# Redesigning a minibinder for a YdhG-like protein

The target is a YdhG-like domain-containing protein from Bacillales.

Target sequence: MHPVKDPQVDEFIERLENPVQDIVSELRTLVFEAYPEMDEGFKWDKPSYAKEGLVCYMQTAKGHVNFGFYRGAELRDESNLLEGDGKKMRHVRLNRTDEIKSDELKLLIWDAVELNRK

Starting binder: MFVDDVMAFARREARRRSPREVMLAALRFIMRRAREASGEDAISAREVSRAMERAYRFVRRMRERRRRQ

In silico complex, binder last:
């Protein structure tokens, strides 16, 4: 059975306040829509996603969510969504659910999975 | 087979759309069909993933050809 949801992520989401809870919930749905066989886990105190390597994560803050890509510096990012100045990681900062560019993020997720296969 | 339906769709879209547009259309097509299917007609997660991989590789080839233009 795929997708397989991690109970630690369920518990994490239950404790969140809105708008962060709604953002994380919608992002979680989006990840599995993009890749139903994605491996979900809870790492470094956040939801983390892998397929043949690390793919993406959801870093929560008081009023926003950073939807991050572990290998974000290697992604083409044709829609220019990614920000951050780390060596490898990049993210999209989300303050509201209507900022979630679902189709563009799904393409980034697939690009990130493809990076792990090269 | 479901993958064949997806690839036929993607090839038709490619006649008039950019690689990005084709990939988005294929994703939407796959998810719509998977959502609508049930019972004996259900599309497994493995079939969905395979169809997405095939669509992505097709679009990647389109992107490679368009770099020369």
């Amino acid at each position: 059975m795929h997708p397989v949801k991690d109970p630690q992520v369920d518990e994490f989401i239950e404790r969140l306040e809105n708008p962060v809870q709604d953002i994380v919930s919608e992002l979680r749905t989006l990840v599995f829509e993009a890749y139903p066989e994605m491996d979900e886990g809870f790492k470094w105190d956040k939801p983390s996603y892998a397929k043949e390597g690390l793919v993406c994560y959801m870093q929560t803050a008081k009023g926003h969510v950073n939807f991050g890509f572990y290998r974000g510096a290697e992604l083409r990012d044709e829609s220019n969504l990614l920000e951050g100045d780390g060596k490898k990681m990049r993210h999209v900062r989300l303050n509201r659910t209507d900022e979630i560019k679902s189709d563009e993020l799904k393409l980034l997720i697939w690009d990130a999975v493809e990076l792990n296969r090269k | 087979m479901f993958v064949d339906d997806v690839m036929a769709f993607a090839r038709r879209e490619a006649r008039r759309r950019s690689p990005r547009e084709v990939m988005l259309a294929a994703l939407r097509f796959i998810m719509r069909r998977a959502r609508e299917a049930s019972g004996e007609d259900a599309i497994s997660a493995r079939e969905v993933s395979r169809a997405m991989e095939r669509a992505y590789r097709f679009v990647r080839r389109m992107r490679e050809r368009r770099r020369r233009q």

All structures and binding outcomes here are predicted rather than measured.

## Trial 1: Arg20Asn, Ala45Phe, Glu53Lys

Problem: The starting binder has no reliable pose, and thus no assignable contacts. What is the verdict on asparagine in place of its Arg20 (helix 2), with phenylalanine and lysine in place of Ala45 and Glu53 (helix 3)?

Solution: Unfavourable; predicted binding drops, with no settled pose to explain why.

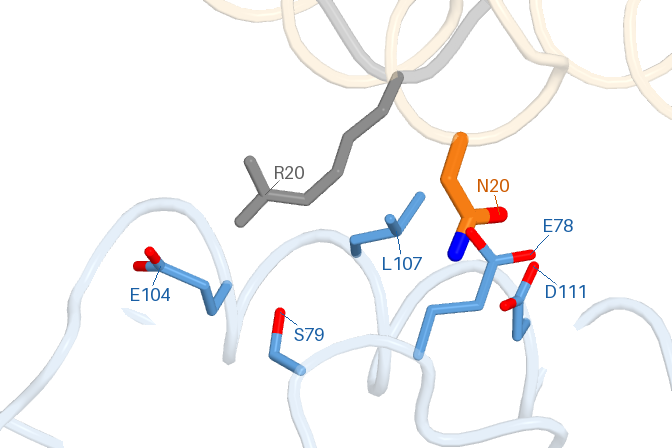
Arg20Asn (old side chain gray, new orange) with target residues in blue, including Ser79, Glu104 and Leu107. These views use one predicted model apiece and draw its polar contacts as dashes; the text goes by what most predictions agree on, which may be fewer bonds.

## Trial 2: Met52Gln

Problem: How does glutamine in place of Met52, on helix 3, fare?

Solution: About equally in predicted binding, and the pose stays uncertain.

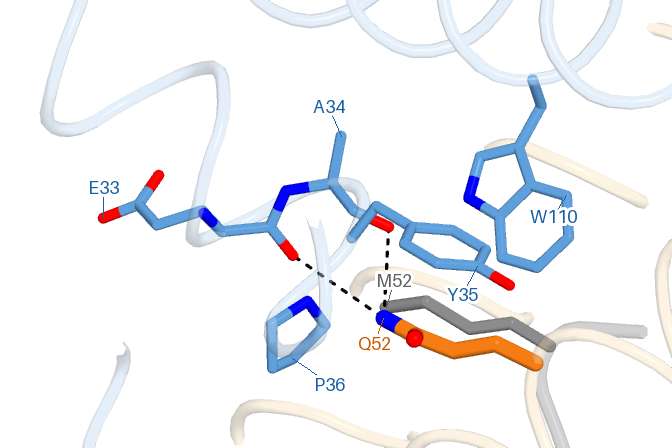
Met52Gln with target Pro36 and Trp110.

## Trial 3: Arg60Gln

Problem: Does glutamine in place of Arg60, on helix 3, improve or spoil binding?

Solution: Seemingly neither, in the prediction. Removing this charge leaves the placement unresolved.

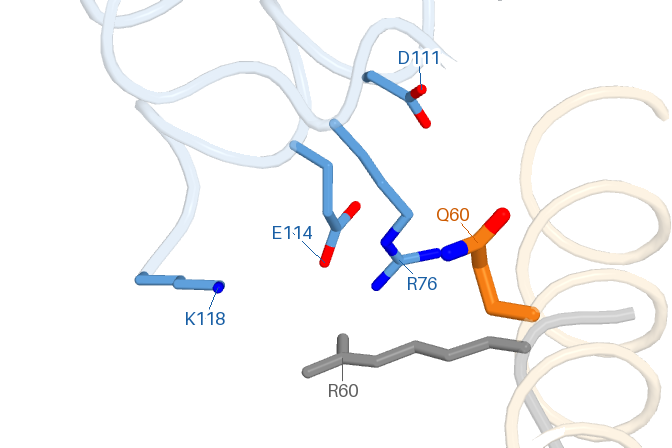
Arg60Gln with target Glu114 and Lys118.

## Trial 4: Leu24Ile, Ala45Ser, Arg67Ala

Problem: What verdict suits isoleucine in place of Leu24 (helix 2), with serine and alanine in place of Ala45 and Arg67 (helix 3)?

Solution: Neutral; computed binding is flat, still without a dependable pose.

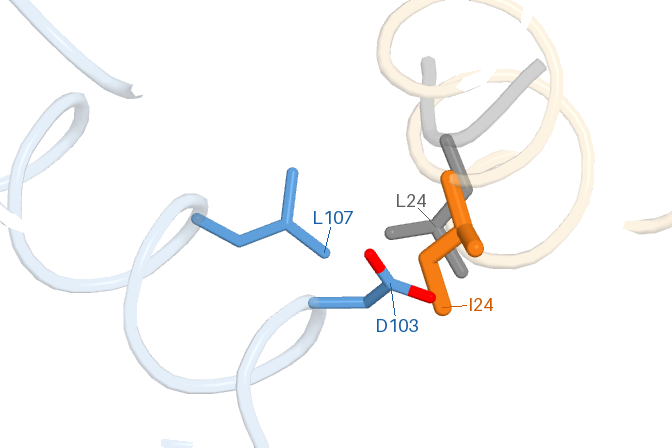
Leu24Ile with target Asp103 and Leu107.

## Trial 5: Arg20Ala, Arg57Met, Arg63Tyr

Problem: How do alanine, methionine and tyrosine in place of Arg20, Arg57 and Arg63 fare?

Solution: Worse in predicted binding. Three positive charges go, but no trustworthy contacts reveal the cause.

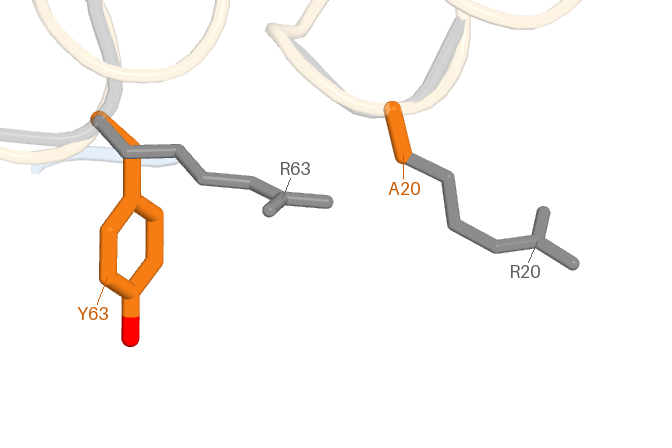
Arg20Ala and Arg63Tyr, with the old binder overlaid on the new pose.

## Trial 6: Leu24Lys, Leu27Asp, Tyr56Ala

Problem: Do lysine, aspartate and alanine in place of Leu24, Leu27 and Tyr56 improve or spoil binding?

Solution: They spoil modelled binding. Lost hydrophobic surface may matter, though neither design docks convincingly.

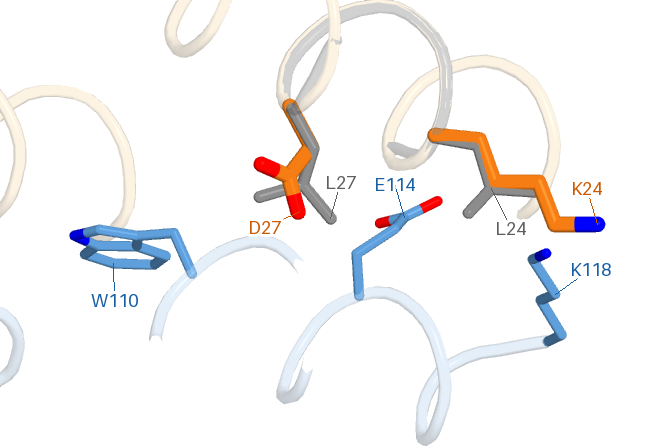
Leu24Lys and Leu27Asp with target Trp110, Glu114 and Lys118, old binder overlaid on the new pose.

## Trial 7: Ala45Glu, Glu53Asp, Arg63Met

Problem: How would you judge glutamate, aspartate and methionine in place of Ala45, Glu53 and Arg63, all on helix 3?

Solution: Unfavourable; predicted binding falls, for no visible reason. The starting design remains the current lead.

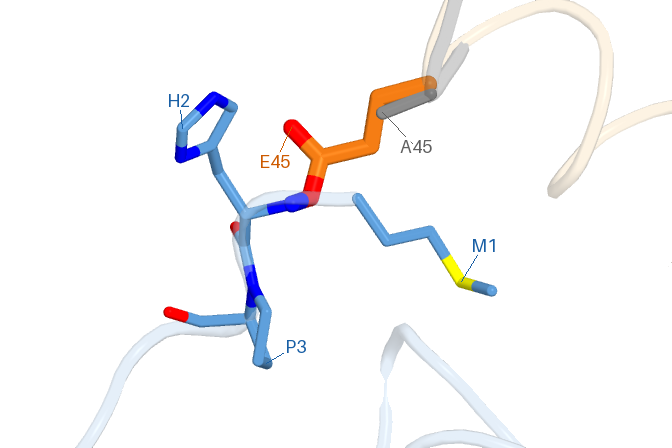
Ala45Glu with target Met1, His2 and Pro3, old binder overlaid on the new pose.

## Trial 8: Met23Phe, Ala45Pro, Arg67Ala

Problem: How does phenylalanine in place of Met23 (helix 2) fare alongside proline and alanine in place of Ala45 and Arg67?

Solution: Far better in predicted binding, and all three enter the current lead. A definite pose appears, with Phe23 nestled against target Leu107 and Trp110. Pro45 only grazes target Met1 and Glu37, and Ala67 brushes target Arg76. The aromatic packing looks important, but this trial cannot separate the substitutions.

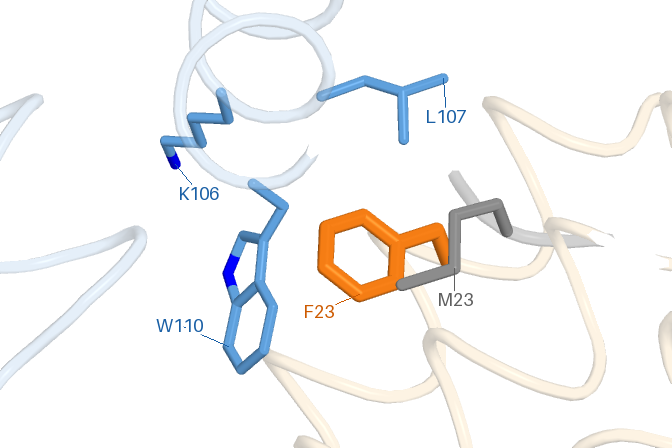
Met23Phe with target Lys106, Leu107 and Trp110.

## Trial 9: Phe23Met

Problem: Phe23 rests against target Leu107 and Trp110. Does methionine in its place improve or spoil binding?

Solution: It badly spoils predicted binding. The pose is lost despite Pro45 and Ala67, so the current lead depends on Phe23. A rigid, flat ring probably fits this hydrophobic patch better than a flexible chain.

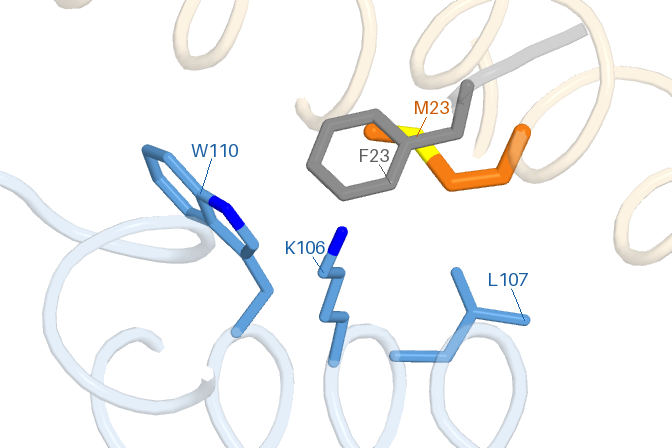
Phe23Met with target Lys106, Leu107 and Trp110.

## Trial 10: Phe23Met, Ala51Gly, Met52Gln

Problem: Phe23 and Met52 share target Trp110, Met52 also meets target Pro36, and Ala51 has no lasting partner. What is the verdict on methionine, glycine and glutamine in place of Phe23, Ala51 and Met52?

Solution: Very unfavourable; computed binding plunges and the pose dissolves. Losing Phe23 could alone account for that.

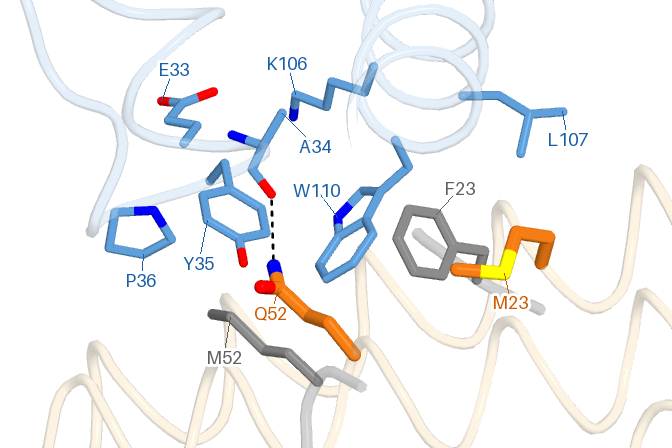
Met52Gln and Phe23Met with target Pro36, Leu107 and Trp110.

## Trial 11: Arg20Lys

Problem: Arg20 lies against target Asp103, Glu104 and Leu107. How does lysine in its place fare?

Solution: About equally in the prediction, so arginine stays. Lysine leaves target Asp103 but keeps the other two partners, forming a salt bridge with Glu104. Binder Arg60 also loses its close approach to target Lys118. Either positive side chain seems to suit position 20's acidic surroundings.

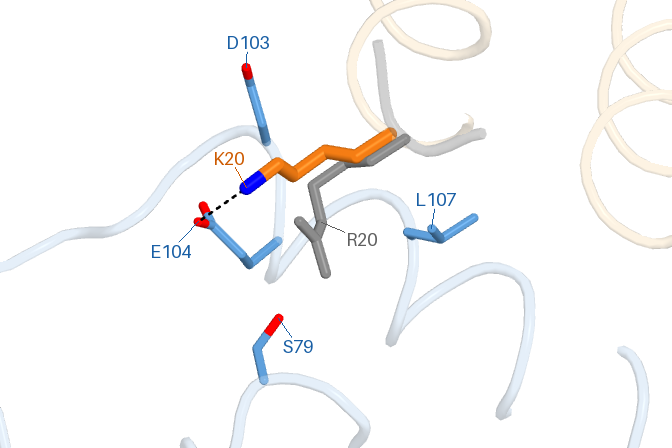
Arg20Lys with target Asp103, Glu104 and Leu107.

## Trial 12: Ser49Thr

Problem: Ser49, on helix 3, hydrogen-bonds to target Glu37. Does threonine in its place help or harm?

Solution: Apparently neither, in modelled binding, and serine stays. Threonine also carries a hydroxyl and keeps the bond, which probably explains the tie. Binder Glu53 gains contact with target Trp110 without evident benefit.

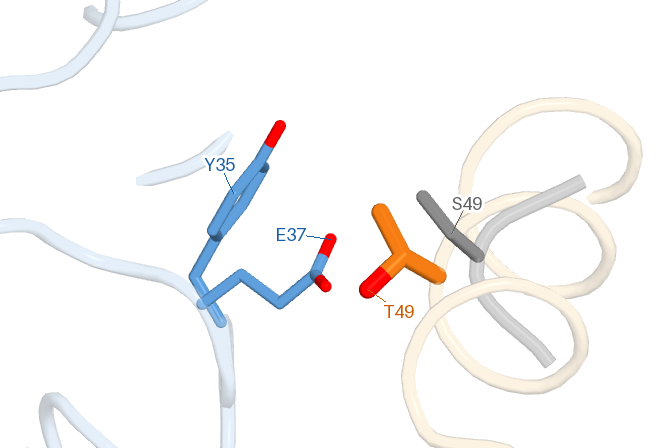
Ser49Thr with target Tyr35 and Glu37.

## Trial 13: Leu24Phe, Leu27Pro, Glu53Thr

Problem: Leu24 contacts target Asp103 and Lys106, Leu27 skims target Glu33 and Ala34, and Glu53 pairs with target Arg117 near target Glu114. What verdict suits phenylalanine, proline and threonine in their respective places?

Solution: Very unfavourable; predicted binding falls steeply and no clear pose survives. Proline may disrupt helix 2, though added bulk or the lost salt bridge could contribute.

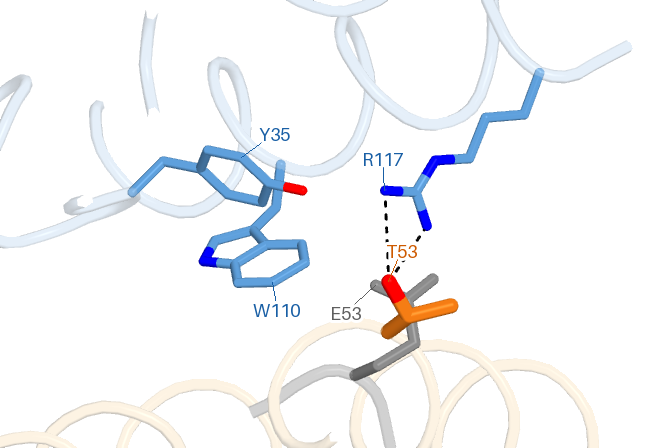
Glu53Thr with target Tyr35, Trp110 and Arg117.

## Trial 14: Pro45Asn

Problem: Pro45 lightly brushes target Met1 and Glu37. How does asparagine in its place fare?

Solution: About equally in computed binding, so proline stays. Asparagine sits more firmly against target Met1, suggesting that this contact adds little.

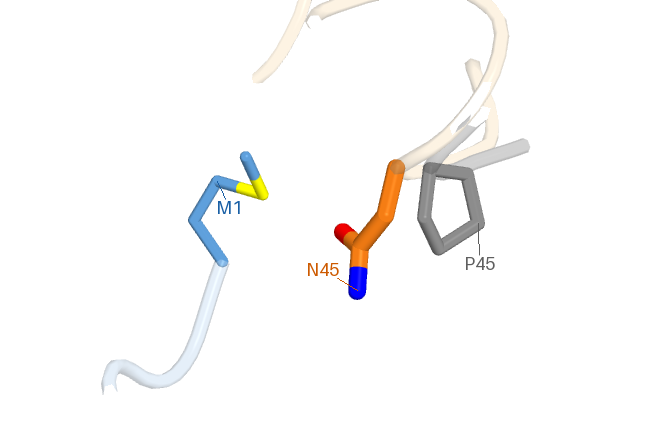
Pro45Asn with target Met1.

## Trial 15: Ala51Gly

Problem: Ala51, on helix 3, makes no consistent target contact. Does glycine in its place improve or spoil binding?

Solution: The prediction suggests neither, and alanine stays. Glycine also finds no partner, and the helix apparently tolerates its flexibility.

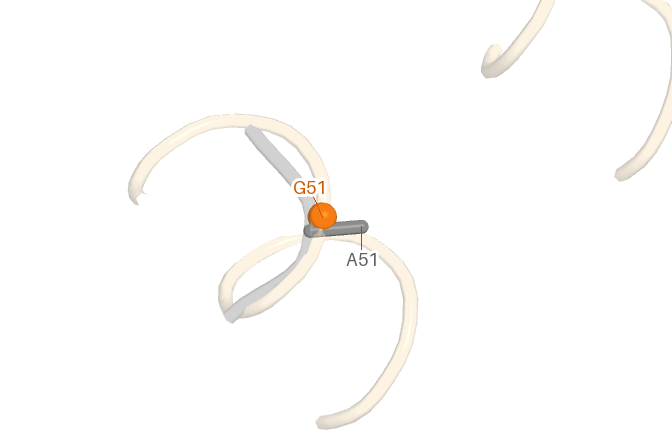
Ala51Gly, with no target residue close enough to draw.

## Trial 16: Leu24Ile

Problem: Leu24 leans on target Asp103 and Lys106. What is the verdict on isoleucine in its place?

Solution: Very favourable; predicted binding rises sharply, and Ile24 joins the current lead. It touches the same residues, so its contacts do not explain the gain, though branching nearer the backbone may improve the fit. Trial 4 includes this substitution without benefit, perhaps because that design lacks Phe23 and has no settled pose to refine.

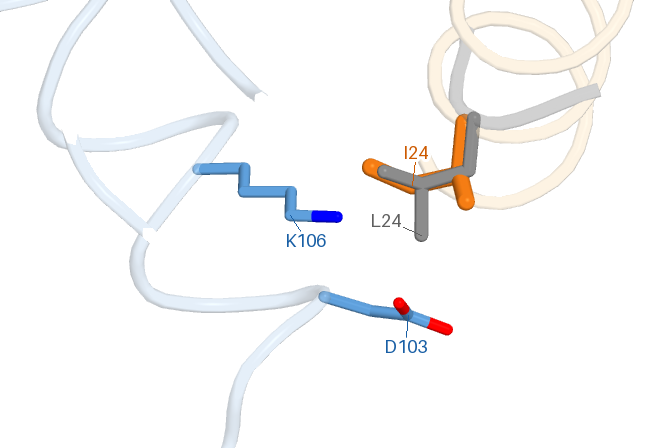
Leu24Ile with target Asp103 and Lys106.

## Trial 17: Arg20Val, Phe23Lys, Tyr56Met

Problem: Arg20 now hydrogen-bonds to target Ser79 and touches target Glu104 and Leu107. Phe23 and Tyr56 cover target Leu107 and Trp110, with Tyr56 also reaching target Asp111 and Glu114. How do valine, lysine and methionine in place of Arg20, Phe23 and Tyr56 fare?

Solution: Far worse in predicted binding, with no credible pose. Stripping both rings from the hydrophobic patch and introducing a charge there is a plausible cause.

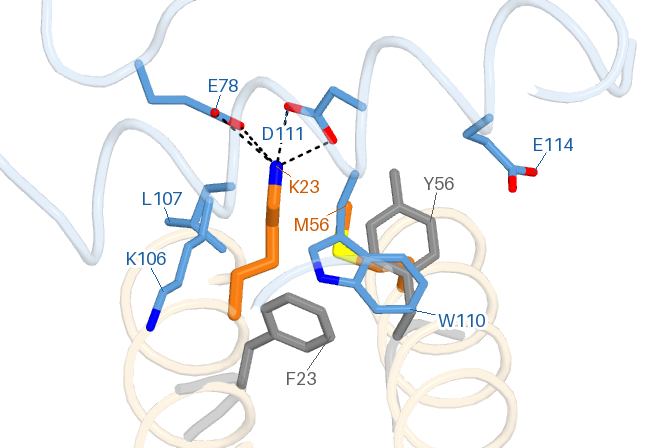
Tyr56Met and Phe23Lys with target Leu107, Trp110, Asp111 and Glu114.

## Trial 18: Phe23Leu, Glu53Ser, Arg63Met

Problem: Phe23 covers the hydrophobic patch, while salt bridges link Glu53 to target Arg117 and Arg63 to target Glu78 and Asp111. Do leucine, serine and methionine in their respective places help or harm?

Solution: They severely harm modelled binding, and the pose becomes uncertain. Leucine may be a poor stand-in for the ring, but the lost salt bridges could matter too.

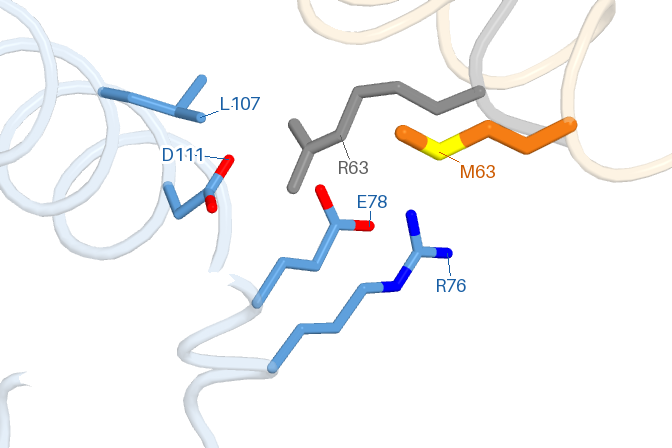
Arg63Met with target Arg76, Glu78, Leu107 and Asp111.

## Trial 19: Arg20Gln

Problem: Arg20 engages target Ser79, Glu104 and Leu107. How would you judge glutamine in its place?

Solution: Unfavourable; predicted binding goes down, so arginine stays. Glutamine keeps the packing but loses the hydrogen bond to target Ser79. Since lysine is tolerated in trial 11, the missing positive charge may also matter.

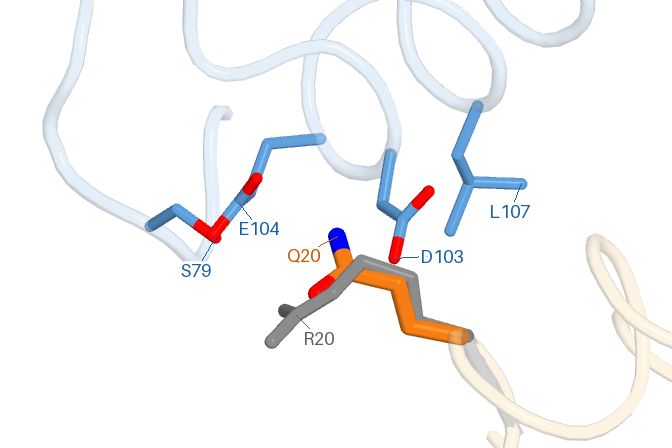
Arg20Gln with target Ser79, Glu104 and Leu107.

## The final design

The best design comes from trial 16. It carries Phe23, Ile24, Pro45 and Ala67, and is predicted to bind far better than the start, with a well-defined interface.

Final binder: MFVDDVMAFARREARRRSPREVFIAALRFIMRRAREASGEDAISPREVSRAMERAYRFVRRMRERRARQ

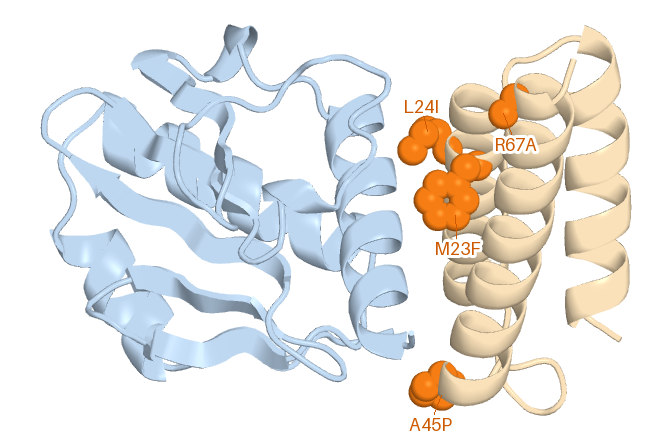
The final complex, with the target pale blue, the binder pale orange and changed side chains as orange spheres.

## What this target wants

The predictions favour an aromatic ring at binder position 23 against target Leu107 and Trp110, and isoleucine at 24 against target Asp103 and Lys106. A positive side chain suits position 20, near target Glu104. Single substitutions support all three preferences.

Other features rest mainly on modelled contacts. Binder Met52 and Tyr56 extend the packing around target Trp110, Met31 and Val48 cover target Met1, and hydroxyls at binder positions 49 and 56 bond to target Glu37 and Asp111. Salt bridges join binder Arg28 to target Asp103, Glu53 to target Arg117, Arg57 to target Glu114, and Arg63 to target Glu78 and Asp111.

Binder positions 45, 49 and 51 tolerate the single substitutions tried. The predictions argue against giving up Phe23 or neutralising Arg20 and, less certainly, against putting proline in helix 2 or removing Tyr56 and the salt bridges.